The target is an HTH domain-containing protein from Bacteroidota, possibly a single domain of it: MTFLEQLHLWQRMSGLIKRKATGPPEEFAKRLGLKRTALFRHLETLRSMGADIRYCRERQSYFFETDFEFRI

The starting nanobody, numbered sequentially along its chain, is: QVQLVESGGGLVQPGGSLRLSCAASGFTFSTYNMGWFRQDPGKEREFVAALFAPGGYTAYADSVKGRFTISRDNAKNTLYLQMNNPKPEDTAVYYCARDTGPGIVSFDLDGLYWGQGTQVTVSS

Predicted complex (target, then binder):
Amino acid sequence: MTFLEQLHLWQRMSGLIKRKATGPPEEFAKRLGLKRTALFRHLETLRSMGADIRYCRERQSYFFETDFEFRI
Amino acid sequence: QVQLVESGGGLVQPGGSLRLSCAASGFTFSTYNMGWFRQDPGKEREFVAALFAPGGYTAYADSVKGRFTISRDNAKNTLYLQMNNPKPEDTAVYYCARDTGPGIVSFDLDGLYWGQGTQVTVSS
């Protein structure tokens, strides 16, 4: 995966997380075309960029606990 | 006021090494994402490397990955670019950049704060 492809992936992930529209991990991975392990790796990458990403079981979605913006 | 001052540029032989420095002031250095960009005359600035706060994640353009290393020293408010095994195509003016603000990850060039640049020339 090229750097530009990674940027677009991270932007798409951030948008879904911001809207609380990811679904549970398997659905989120499938929507992104990722294996589950790759999804978790990219979530950790966003966290290392300063995103506080948590999961809500009631909403079945990841969400940002504090404001986070990803812009291209 | 935000200031970014690059230094350490110059002439380097292919296969050698050079370390660029960026002295930063006017903001809380450790909380901002920082990066290096480069530019040939008449062309757009291109991404080289980024270092993200607070997790310290680093990203590199494909063309420099494995050869260049970005790092920072928070005690000195200084960002570095270690350039190993430089090639003639790495010849450019190198710019230090600071991101828009804490909690923002931006690759939009219009939102970045820039230094004045330092010339790197790799002899052919």

Every structure and every change in binding described here is a prediction, not a measurement.

The first variant, P54A in the binder's CDR2, is disfavored by the calculation relative to the starting design, which remains the baseline. The proline rests against target G50, a loop residue, whereas with alanine the model cannot place the binder reliably. The ring may supply packing or loop rigidity that this sequence needs.

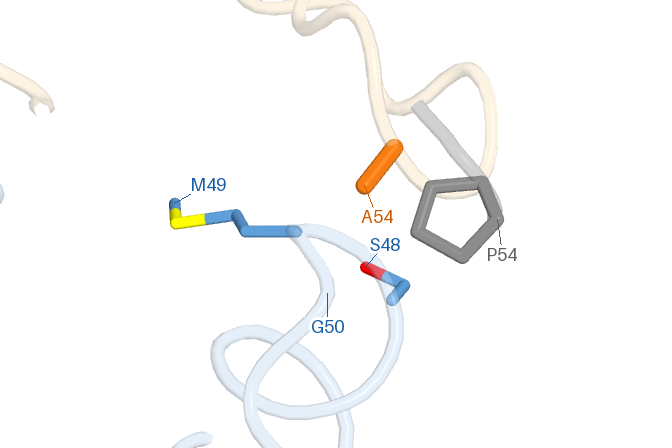
P54A is shown near target S48, M49 and G50, with the old side chain gray, the new one orange and target residues blue. Here and below, any dashes link polar atoms that lie close in one sampled model; some don't hold up in repeat predictions, and the text doesn't count them.

F107E, in CDR3, is predicted to impair binding. The phenylalanine lies against target F3, L7 and F70 and makes a backbone hydrogen bond with target R71. Glutamate leaves the complex uncertain, probably because a charge is costly to bury among these nonpolar side chains.

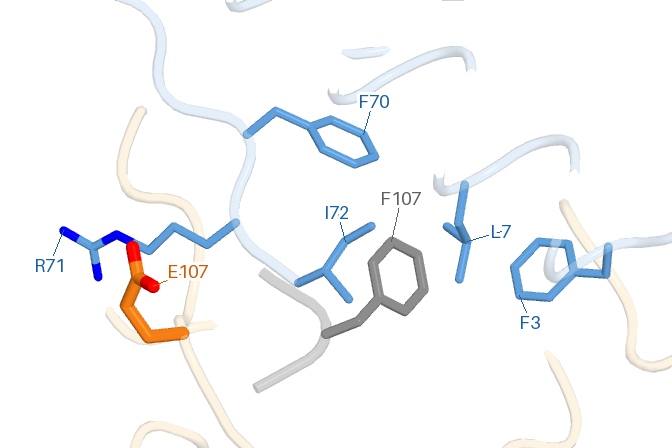
F107E is overlaid on the baseline pose beside target F3, L7, F70 and R71.

With F52H in CDR2, predicted affinity falls. Binder F52 contacts target M49, and the histidine variant has no dependable binding mode. A smaller, more polar ring is plausibly a poorer partner for methionine.

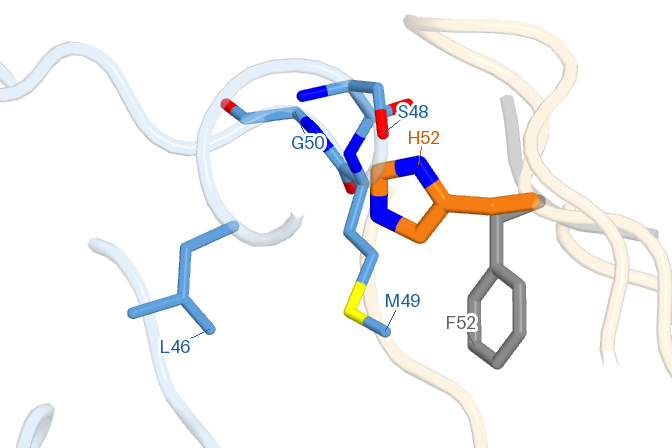
F52H is overlaid on the baseline pose near target L46, S48, M49 and G50.

P54D makes the nanobody less likely to bind, by the model. No well-defined arrangement replaces the proline's contact with target G50. Since alanine also fares worse in this background, losing the proline may matter more than adding a charge.

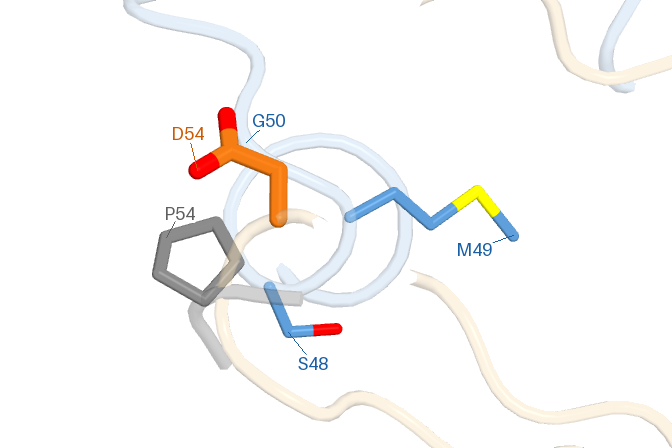
P54D is shown with target S48, M49 and G50.

F107Y is disfavored by the calculation. Tyrosine retains the aromatic ring that meets target F3, L7 and F70, yet the binder's placement becomes unreliable. This suggests that the patch has no room or no polar partner for the added hydroxyl.

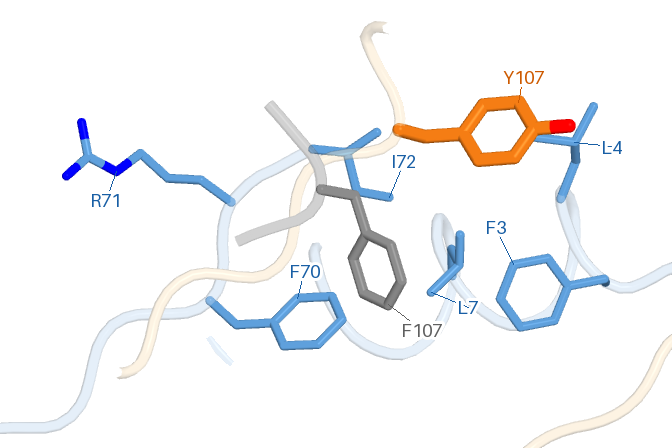
F107Y is shown among target F3, L4, L7 and F70.

G111E, in CDR3, raises predicted affinity and becomes the baseline. The glycine has no consistent contact with the target, while glutamate lies against target R71 and forms a salt bridge with it. The likely benefit is a complementary charge for an arginine that binder residues 104 to 107 already engage.

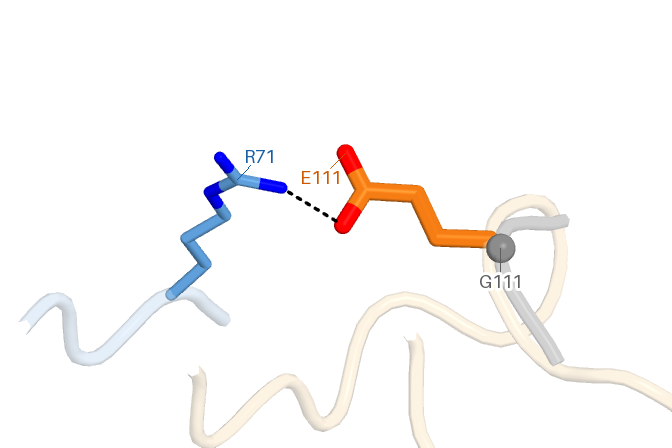
G111E is shown beside target R71.

On this baseline, V105G in CDR3 is predicted to impair binding severely. Valine packs against target F68 and F70, and its backbone hydrogen-bonds with that of target strand residues E69 and R71. With glycine, no convincing complex emerges. Removing the side chain sacrifices hydrophobic contact and probably also loosens the backbone that pairs with the strand.

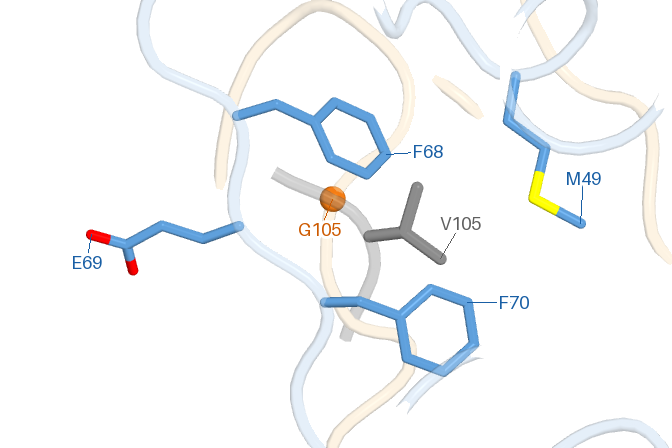
V105G is overlaid on the baseline pose near target M49, F68, E69 and F70.

A53R/D108N is favored by the calculation, and both mutations are carried forward. In CDR2, alanine only grazes target S48, and arginine extends that light contact to M49 and G50. In CDR3, residue 108 brushes target R71 and I72 both before and after losing its charge. These faint contacts do not explain the gain, and neither mutation can be credited alone.

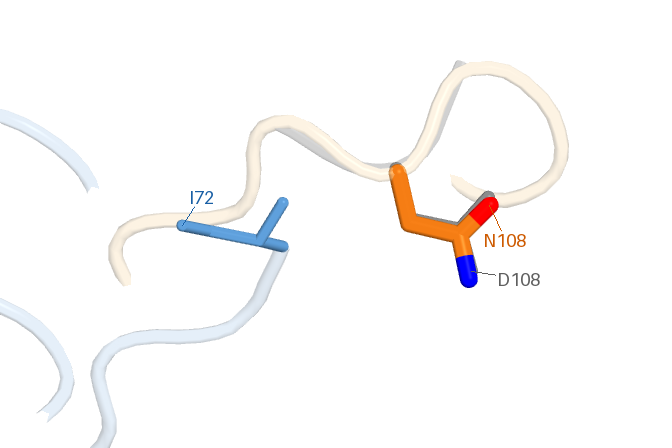
D108N is shown beside target I72.

F52I/G55R leaves predicted affinity essentially unchanged, so the baseline stays. Isoleucine keeps the contact with target M49, while arginine at 55 packs against target S48 in place of the glycine's backbone hydrogen bond. Elsewhere, binder I104 gains contact with target E69, and binder N108 with target I72. Gains and losses may cancel, but the two mutations' effects cannot be separated.

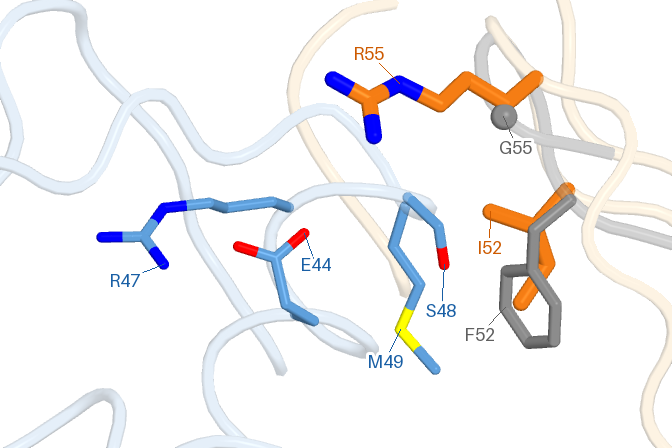
F52I/G55R is shown with target E44, R47, S48 and M49.

P54A, now made alongside A53R/D108N/G111E, is predicted to improve binding and joins the baseline. Instead of the proline's contact with target G50, alanine sits against target S48 and forms a backbone hydrogen bond with it. The surroundings shift too. Binder N33 in CDR1 now touches target M49 and hydrogen-bonds to its backbone, and binder F52 reaches target W10. Meanwhile, binder G55 gives up its bond to target S48, and binder Y57 leaves target W10 and M49.

The same mutation is disfavored in the starting sequence, so its effect depends on context. The neighboring R53 may change what the loop does without proline, although no variant isolates that influence.

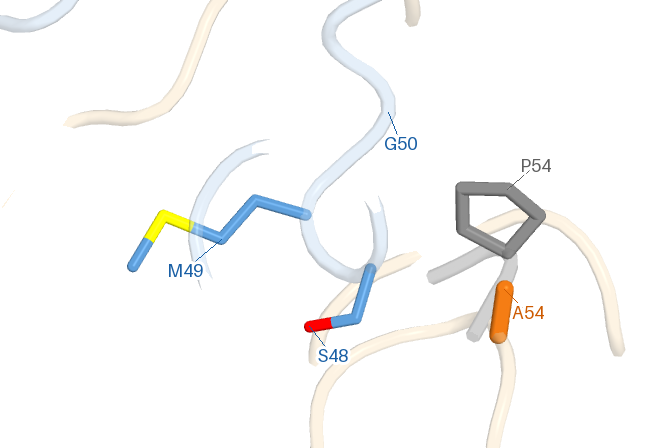
P54A is shown next to target S48, M49 and G50.

Retested on the updated baseline, F107Y makes predicted affinity fall sharply. Phenylalanine still sits against target F3, L7 and F70, and tyrosine again yields no trustworthy pose. The mutations made elsewhere apparently do nothing to accommodate the hydroxyl.

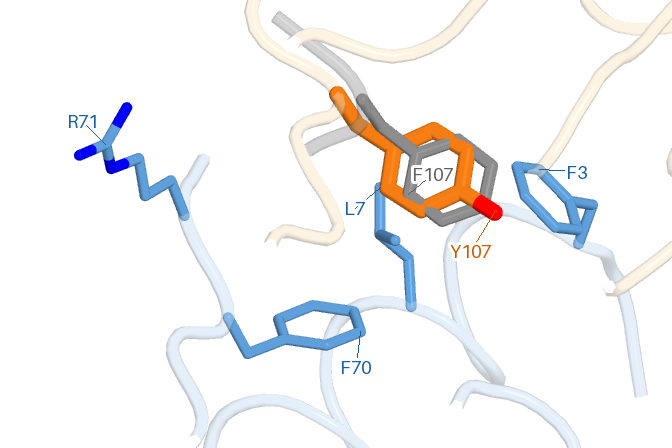
F107Y is shown with target F3, L7, F70 and R71.

S106R, in CDR3, is strongly disfavored by the calculation. Serine lies against target R71, and with arginine the model cannot settle on a complex. A bulky cation here could repel R71 or crowd the backbone pairing on either side.

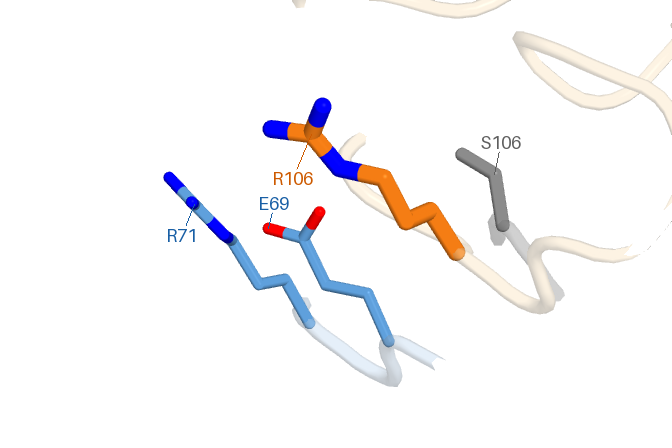
S106R is shown near target E69 and R71.

With F107I, the nanobody is much less likely to bind, by the model. The packing against target F3, L7 and F70 gives way to an uncertain placement. Isoleucine is nonpolar, so hydrophobicity alone seems insufficient. Taken with glutamate and tyrosine, it points to a need for a flat ring with no polar group.

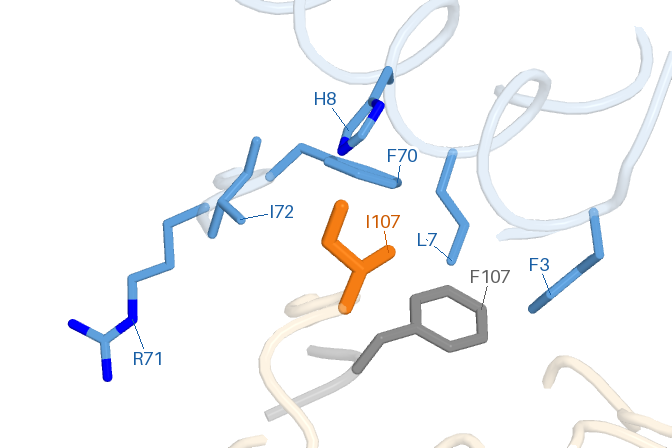
F107I is shown among target F3, L7, H8 and F70.

N33W/V105L brings a large drop in predicted affinity. Tryptophan loses the asparagine's hydrogen bond and packing with target M49 and finds no stable contact of its own. Leucine preserves the valine's contacts with target M49, F68 and F70, along with the backbone pairing, but binder F52 comes away from target W10, T45 and S48. The visible losses are around CDR1 and CDR2, yet either mutation could be responsible.

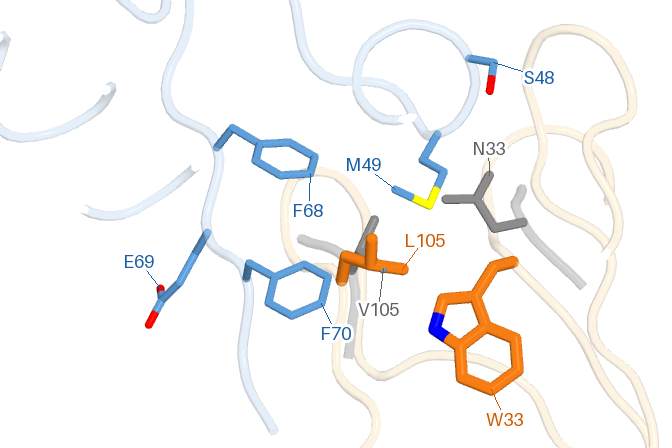
N33W/V105L is shown with target S48, M49, F68, E69 and F70.

The calculation favors T100P in CDR3, which is kept. Threonine has no persistent target contact and proline only skims target R71, so direct contacts explain little. Proline may instead restrict the loop to a shape suited to the target.

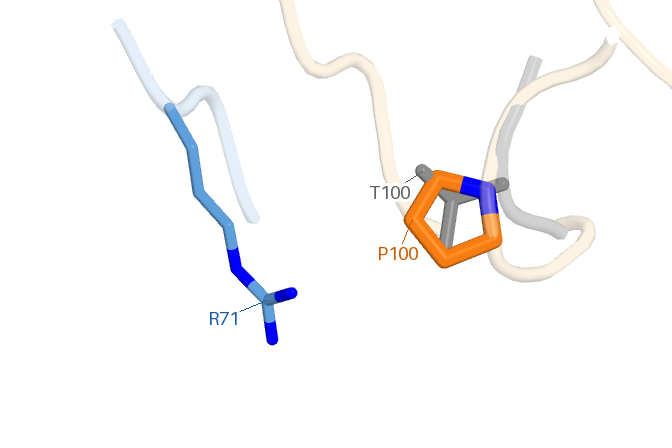
T100P is shown near target R71.

V105I is predicted to impair binding greatly. Isoleucine retains the contacts with target M49, F68 and F70 and the backbone bonds to target E69 and R71. However, binder N33 loses its hold on target M49 and binder F52 loses target W10, while binder Y57 gains contact with M49. One extra carbon may be enough to displace the neighbors, which would also fit the result for the leucine-containing variant.

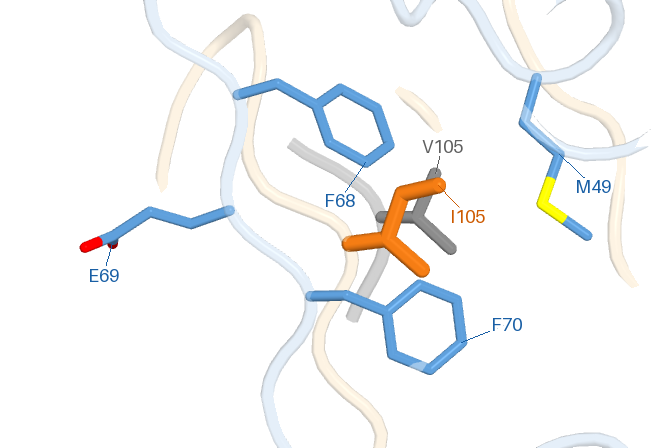
V105I is shown with target M49, F68, E69 and F70.

N108T is about neutral in the calculation and is not adopted. Threonine forms a hydrogen bond to the backbone of target I72, where asparagine only brushes R71 and I72. The new bond may do little more than replace one with water.

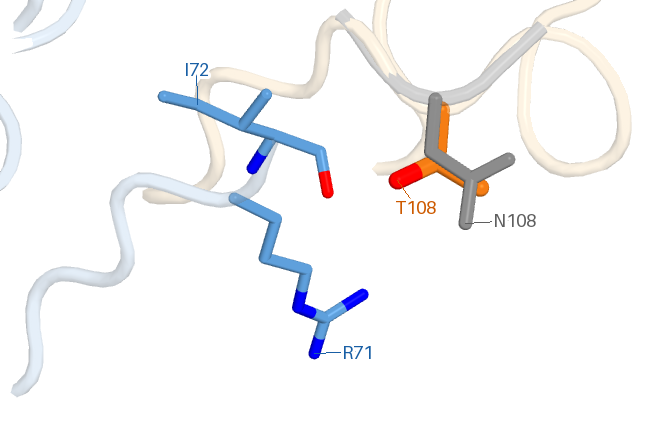
N108T is shown beside target R71 and I72.

The best design overall carries A53R/P54A/T100P/D108N/G111E. It is strongly favored over the start by the calculation, and its interface is predicted with confidence. Its sequence is: QVQLVESGGGLVQPGGSLRLSCAASGFTFSTYNMGWFRQDPGKEREFVAALFRAGGYTAYADSVKGRFTISRDNAKNTLYLQMNNPKPEDTAVYYCARDPGPGIVSFNLDELYWGQGTQVTVSS

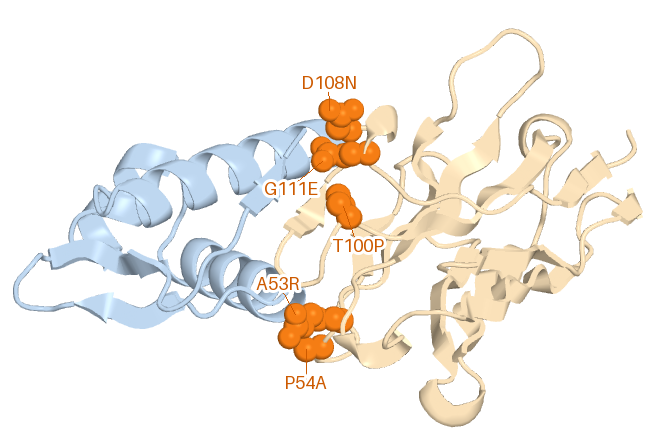
The final complex is shown with the target pale blue, the binder pale orange and the side chains that differ from the start as orange spheres.

Against this target, the predictions favor a CDR3 that pairs with the strand at target E69 and R71 through the backbones of binder G103, V105 and F107. Position 107 is best served by phenylalanine, facing target F3, L7 and F70, and position 105 by valine, facing target M49, F68 and F70. Around them, the model prefers a small serine at 106, glutamate at 111 to meet target R71, and proline at 100.

A second patch centers on target S48 and M49. The favored arrangement has asparagine at binder position 33 bonding to the M49 backbone, a hydrophobic side chain at 52, and alanine at 54, the last only with A53R/D108N/G111E in place. Binder Y57 lies along the target helix at E44, T45 and S48, while framework residues F47, A59 and D62 gather around target F3.

The predictions argue against replacing binder F107 with a charged, hydroxylated or branched side chain, and against shrinking or enlarging V105. They also disfavor arginine at 106 and, in the starting background, histidine at 52 and aspartate at 54. Tryptophan at 33 is suspect, though untested alone.